Side-chain preferences of a minibinder against a DUF1840 protein

The surface covered by the binder ran along an exposed β-strand of the target and spread onto neighbouring helices and loops. The target was a DUF1840 domain-containing protein from Burkholderiales, and the binder was an 82-residue miniprotein. The binder's third strand paired with the target's strand, flanked by its first two strands on one side and its second helix on the other.

Target sequence: MLYKFKSQADSDLFMNQGPAERILAIIGKPAGPQGIIEPGDMAQAIAKLEAAVAAEGQADPSTATAAEPAATAPGGAQPITLHQRAWPFIQLLKRSLEADKPIVWGV

Starting binder sequence: QHIPDEVIFPIPGIVMRFYKEDGRYYFSLLVPRSKYTKKNFKMILSILDMMESHVKGKDKEALRDVRELKKEIKRILKKVSQ

The two are predicted to dock like this:
């Protein structure tokens, strides 16, 4: 299943179901074909995602997502990190919060 | 051609990732509205064609999802080309 997260602020984010559902669970939103994240909820959603990223990498939550993460080596043995999976969603949240616009999907 | 198990798209401001985890294939594509150009979406489609070929016969759900994304990107490309 393809998730299409749309923000009226700036950006569209396309993800398949696995990573999308994990991110929604971290921020406390139900998985499903439709939903909304209102601007009033975005600061907390960002904090929850940043805390989860920091916990995986054992880093300070306030700086854990400051930069786009580097790629793992091609064909490498290292698993993809939560930071790498969540980075585009964190950017969508930050841009939408700045613009005071909701993120919607399934509509 | 082979796509590695993880790919980062080289266009500044566009984030595109493709990766394998636990025998399944996943992707994300973030496109800012300022990057809604014919050139960028043609390049995205080229990468999606490679992803489709890579997952065919390996992950039926990922194949469906890549094809659905290709359909959406083709629709957008048609709009920005008008």

However plausible they appear, the structures and binding effects described here were computed and not measured. Each round altered the best design so far, the incumbent, and a change was carried forward only if the variant ranked above it.

The first round made the change F27I in the binder's third strand, where the phenylalanine lay against target L2, M15 and N16. The variant was less likely to bind, by the model, and was set aside. Isoleucine still hydrogen-bonded to N16 through its backbone but lost the side-chain packing, suggesting that a shorter, branched residue could not span the patch covered by the ring.

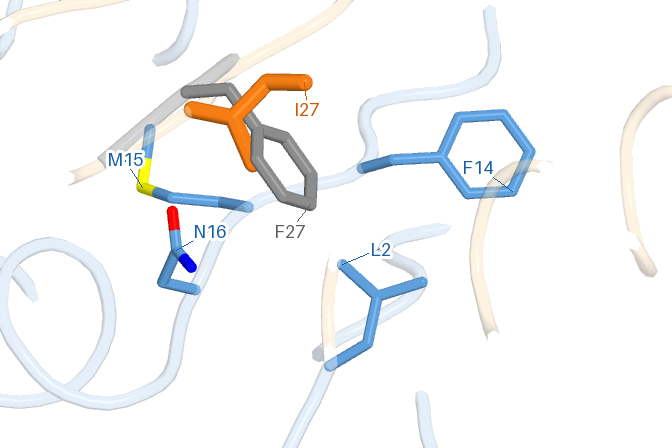
F27I beside target L2, F14, M15 and N16, with the old side chain in gray, the new one in orange and target residues in blue. These views use one predicted model apiece and draw its polar contacts as dashes; the discussion ignores those that don't recur across predictions.

Round two introduced V31M further along that strand, at a residue whose backbone paired with that of target D12. This change was predicted to stabilize the complex, and the variant became the incumbent. Methionine made the same backbone contact. Elsewhere, binder E21 gained a salt bridge to target R22 and binder V15 lost contact with target P88, but nothing at position 31 itself explained the gain.

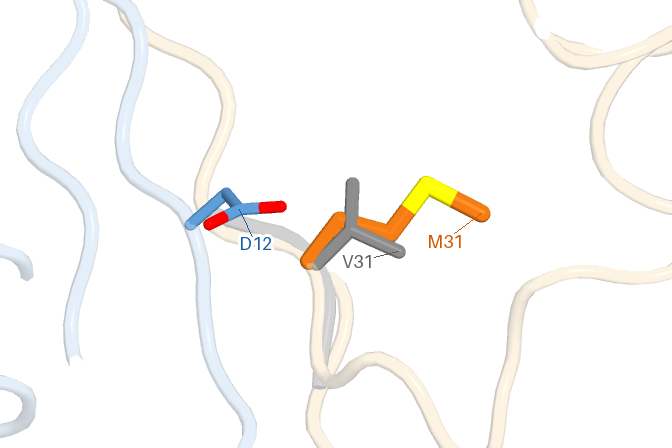
V31M beside target D12.

In round three, L29Y replaced a third-strand leucine that both paired with the backbone of target F14 and packed against it. The result was expected to be a weaker binder, so leucine stayed. Tyrosine preserved both interactions, although nearby contacts shifted and the bridge from binder E21 to target R22 disappeared. The larger, more polar ring may have fitted only by disturbing its surroundings.

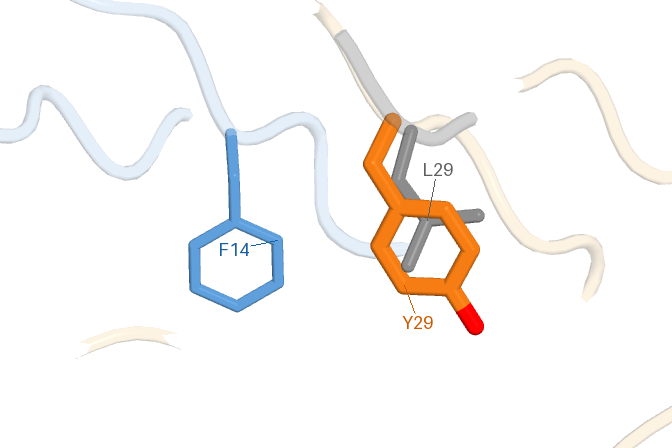
L29Y beside target F14.

Round four tested L30Q at the next position, where leucine sat among target L13, P88 and L92. The substitution was predicted to destabilize the complex and was dropped. Glutamine still touched L13 and P88 and hydrogen-bonded to the P88 backbone, but it lost L92. That bond probably did not repay the cost of placing an amide in a hydrophobic patch.

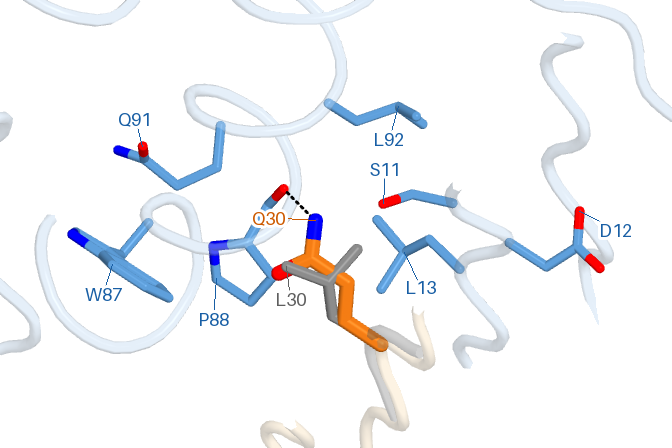
L30Q among target residues including L13, P88 and L92.

Round five made Y36H in a binder loop, where the tyrosine hydrogen-bonded to target D12. By the model, binding was about as likely as before, and the incumbent stood. Histidine only grazed D12, so the bond appeared either dispensable or offset by new contacts between the binder's first strand and target A70, A71 and T72.

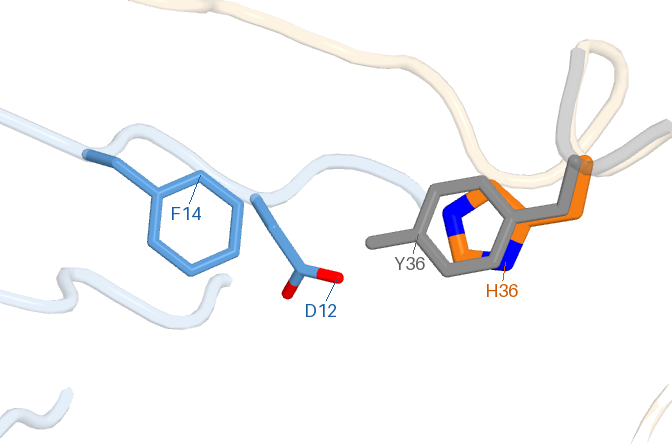
Y36H near target D12 and F14.

Round six combined R17F and R33H. In the binder's second strand, R17 touched target Q84 and bonded to its backbone, while loop residue R33 contacted target S7 and D10 and formed a salt bridge with D12. The pair left the predicted stability essentially unchanged and was not kept. Phenylalanine lay against target Q84, R85 and P88. Histidine retained D10, exchanged S7 for S11 and made a hydrogen bond to D12. Added packing may have balanced the lost polar interactions.

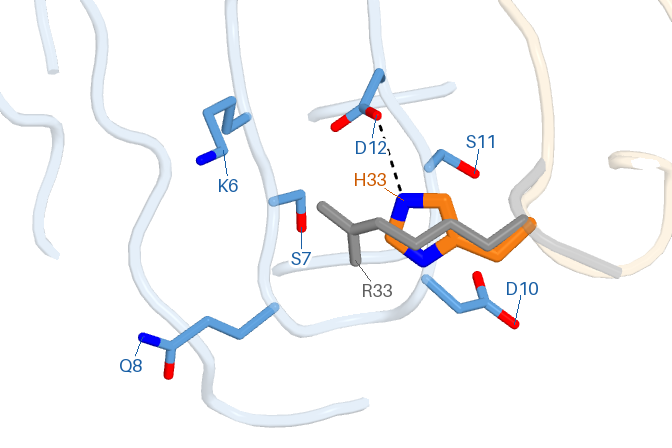
R33H near target residues including S7, D10, S11 and D12.

In round seven, M31R was paired with S34R. Binder M31 met target D12 through its backbone, and S34, in the following loop, had no lasting contact with the target. A weaker binder was expected from this pair, and it was discarded. R31 formed a salt bridge with D12 while binder Y36 lost its bond to that residue, and R34 found no steady partner. Crowding of positive charge around binder R33 was a possible cause, though neither change was tested alone.

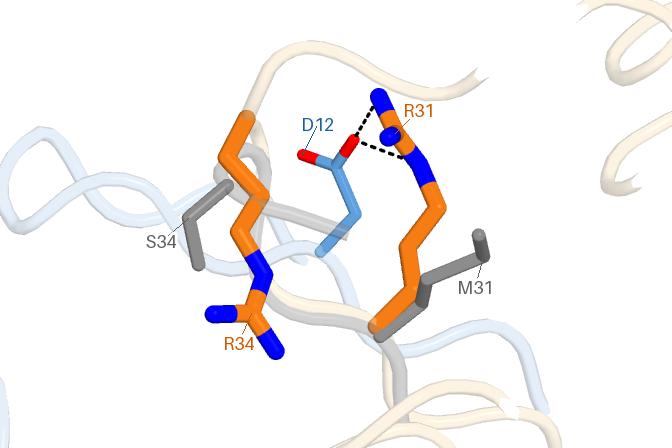
M31R and S34R with target D12.

Round eight made E6N in the binder's first strand, where the incumbent's glutamate only brushed target Q84. The model made this variant more likely to bind, and it became the incumbent, carrying V31M with it. Asparagine hydrogen-bonded to Q84 and to the backbone of target Q78, while binder R17 and E21 settled against target I80. Unlike a carboxylate, an amide can donate as well as accept hydrogen bonds, which may have suited this junction of loop and helix.

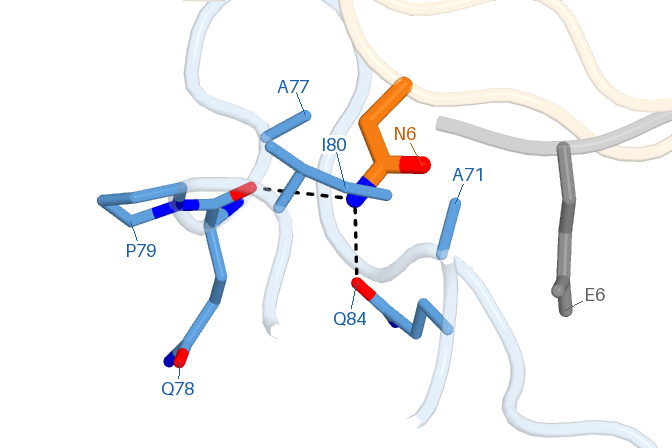
E6N near target Q78, I80 and Q84, with the earlier binder superimposed on the new pose.

Round nine tried Y25G, removing a third-strand side chain from a residue in only marginal contact with target N16. The variant was expected to be neither stronger nor weaker as a binder, and tyrosine was retained. Glycine was just as marginal at N16, implying that the ring added little to the interface.

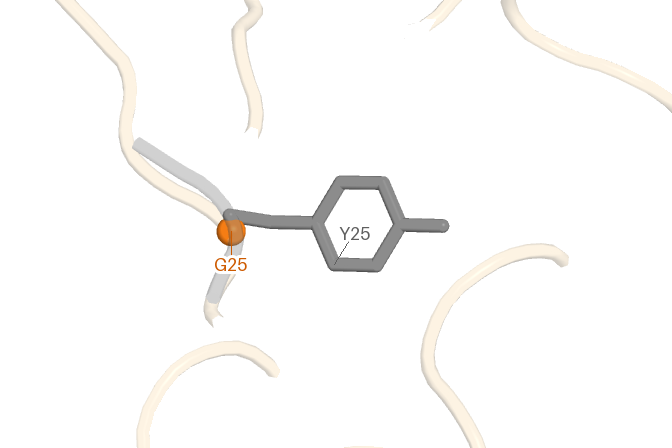
Y25G, with no target residue near enough to be drawn.

Round ten joined Y26R with D65Q. Binder Y26, in the third strand, rested on target N16 and P19, and D65, in the second helix, touched target M1 and hydrogen-bonded to its backbone and to N16. Together the changes were predicted to destabilize the complex, and neither was kept. Arginine preserved the tyrosine's contacts. Glutamine touched M1 and N16 but bonded instead to the backbone of target Q17. Losing an acid near the target's amino terminus may have mattered, but its effect could not be separated from the arginine's.

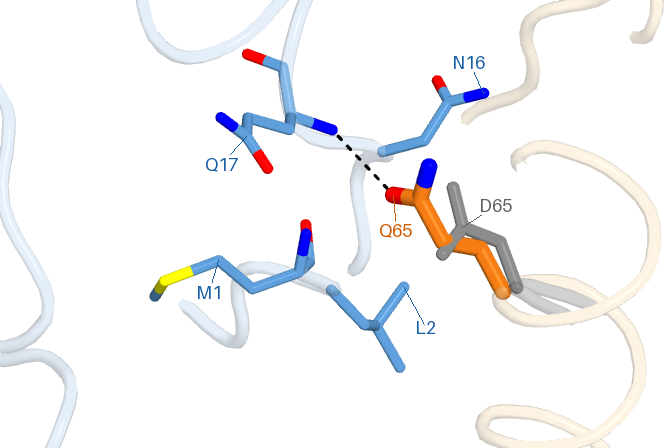
D65Q beside target M1, L2, N16 and Q17.

Round eleven made L30K, again replacing the leucine that lay among target L13, P88 and L92. This variant was far less likely to bind, by the model, and was rejected. Lysine reached target D10 to form a salt bridge but, like glutamine, lost L92, and binder N6 also lost its bond to target Q84. Stripping water from a charged group in this nonpolar patch probably cost much more than the ion pair returned.

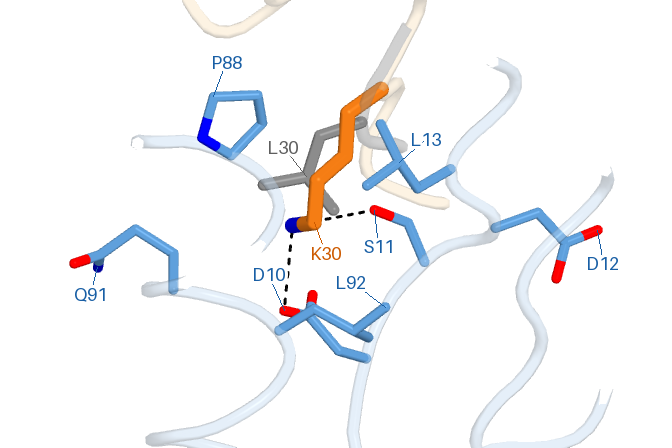
L30K among target residues including D10, L13, P88 and L92.

In round twelve, P4H altered a loop proline near the binder's amino terminus that lightly touched target G75. The variant was expected to be a weaker binder, and proline remained. Histidine made no persistent contact, and the interactions of binder N6 with target Q84 and of binder R17 with target I80 were lost. Proline's rigidity may have helped position the adjoining strand.

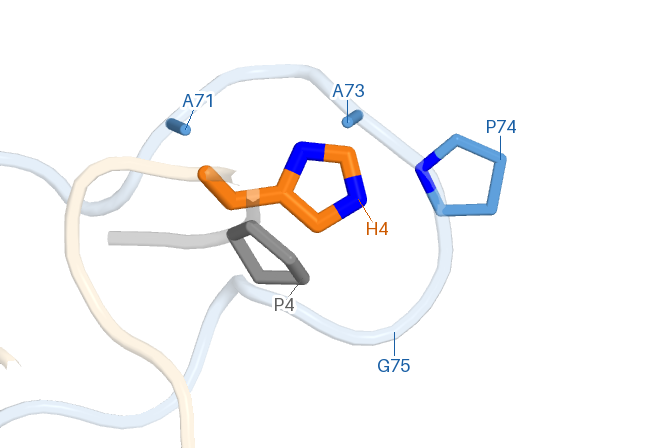
P4H near target A71, A73, P74 and G75.

Round thirteen tested Y26L, exchanging the tyrosine that rested on target N16 and P19. No appreciable shift in stability was predicted, so the incumbent stayed. Leucine touched the same residues, suggesting that an aromatic ring was unnecessary here.

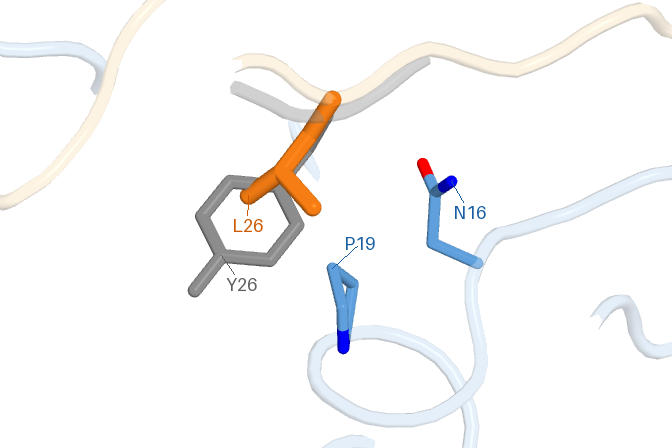
Y26L beside target N16 and P19.

Round fourteen made R33L. In the incumbent, this loop arginine formed salt bridges with target D10 and D12, bonded to the backbones of S7 and D10, and lay near the like charge of target K6. By the model, the variant was about equally likely to bind, and it was not adopted. Leucine kept only the backbone bond and packing with D10. The salt bridges may have yielded little once solvent and repulsion from K6 were taken into account.

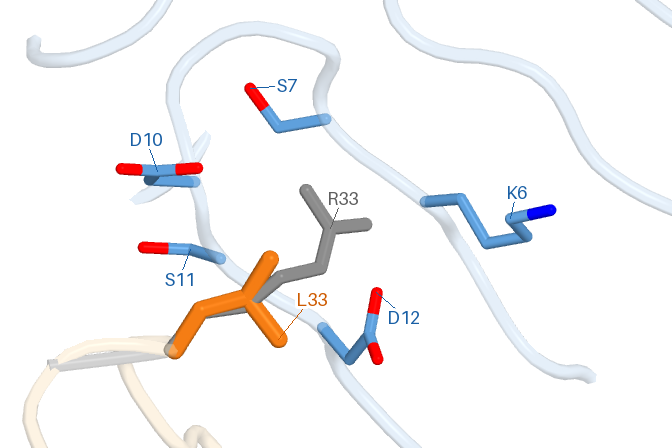
R33L near target K6, S7, D10, S11 and D12.

Round fifteen introduced L30F at the leucine facing target L13, P88 and L92. A binder of similar strength was expected, and leucine was kept. Phenylalanine maintained those contacts and extended to target S11 and Q91. Set beside glutamine and lysine, it suggested that the site favored a hydrophobic residue and accepted extra bulk without rewarding it.

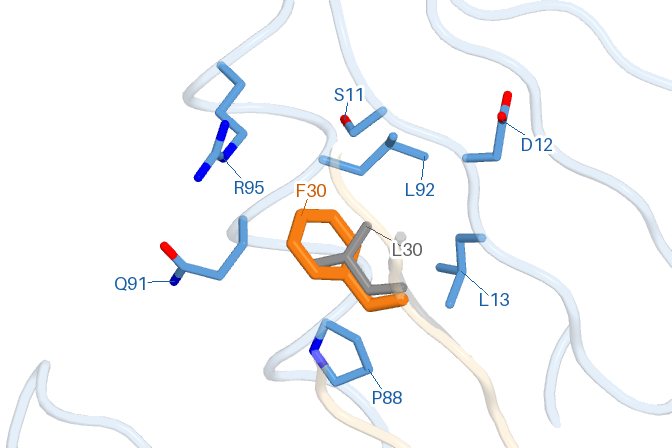
L30F among target residues including S11, L13, P88, Q91 and L92.

In round sixteen, M31H replaced the methionine whose backbone paired with target D12. The predicted stability of the complex hardly moved, leaving the incumbent in place. Histidine made the same backbone bond, as had every residue tried there, so the contacts did not explain why it matched methionine when valine had not.

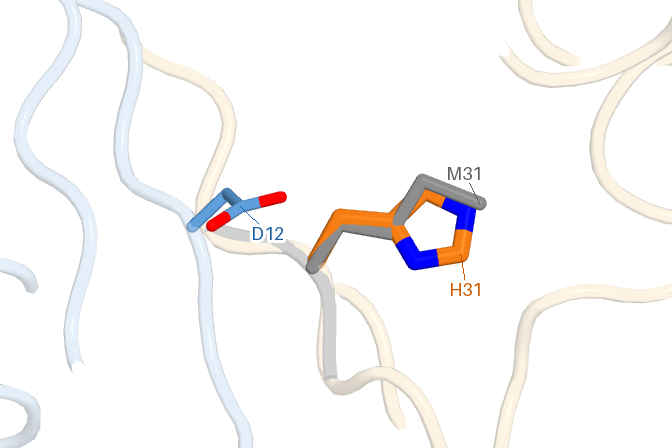
M31H beside target D12.

Round seventeen combined V15Y and Y26G. Binder V15, in the second strand, touched target E68 and W87, while Y26 lay on target N16 and P19. The variant was expected to be a stronger binder and became the incumbent. Y15 packed against target W87 and P88 and hydrogen-bonded to the backbone of Q84. G26 gave up most of the tyrosine's packing, but its neighbours Y25 and F27 gained backbone bonds to target N16, and binder R64 bonded to target Q17. Longer reach at position 15, closer strand pairing, or both could have accounted for the gain.

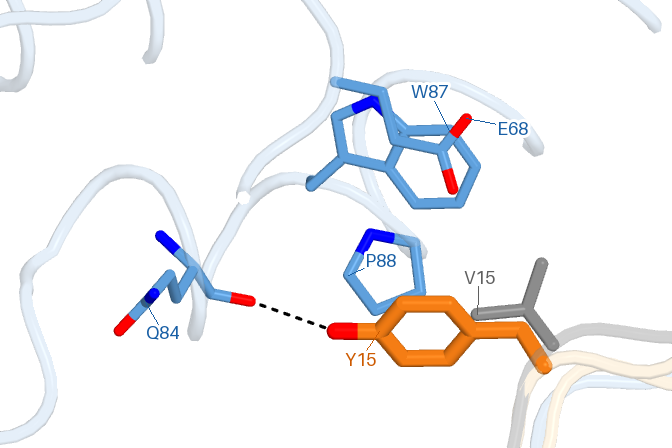
V15Y beside target E68, Q84, W87 and P88.

This variant, carrying E6N, V15Y, Y26G and V31M, ranked highest overall. By the model it was far more likely to bind than the starting design, and its interface was predicted with confidence.

Final binder sequence: QHIPDNVIFPIPGIYMRFYKEDGRYGFSLLMPRSKYTKKNFKMILSILDMMESHVKGKDKEALRDVRELKKEIKRILKKVSQ

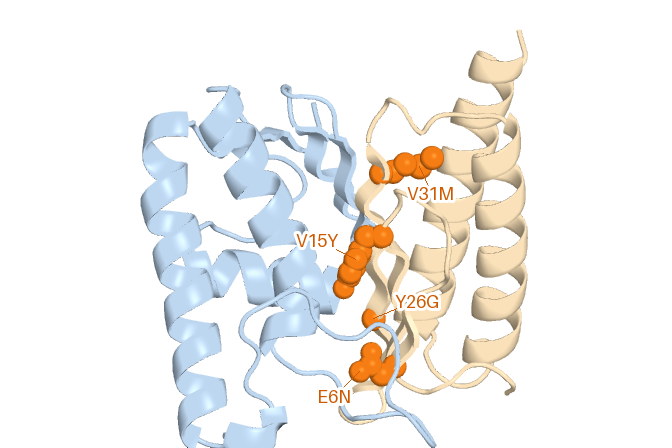
The final complex, with the target in pale blue, the binder in pale orange and side chains that differ from the start as orange spheres.

Taken together, the predictions favored a binder whose backbone at positions 27, 29, 31 and 33 paired with target N16, F14, D12 and D10. Along that stretch they preferred phenylalanine at 27, leucine at 29, methionine or histidine at 31, and a hydrophobic leucine or phenylalanine at 30 facing target L13 and P88. Beside it they favored asparagine at 6, proline at 4, and tyrosine at 15 together with glycine at 26. The best design also set binder E21 against target R22 and R85, binder L69 against target L2 and F14, and binder E72 against target K4, although these positions were never varied. Binder positions 25, 33 and 36 tolerated the replacements tried. The predictions disfavored isoleucine at 27, tyrosine at 29, histidine at 4, the pairs M31R with S34R and Y26R with D65Q, and a polar side chain at 30, above all a charged lysine.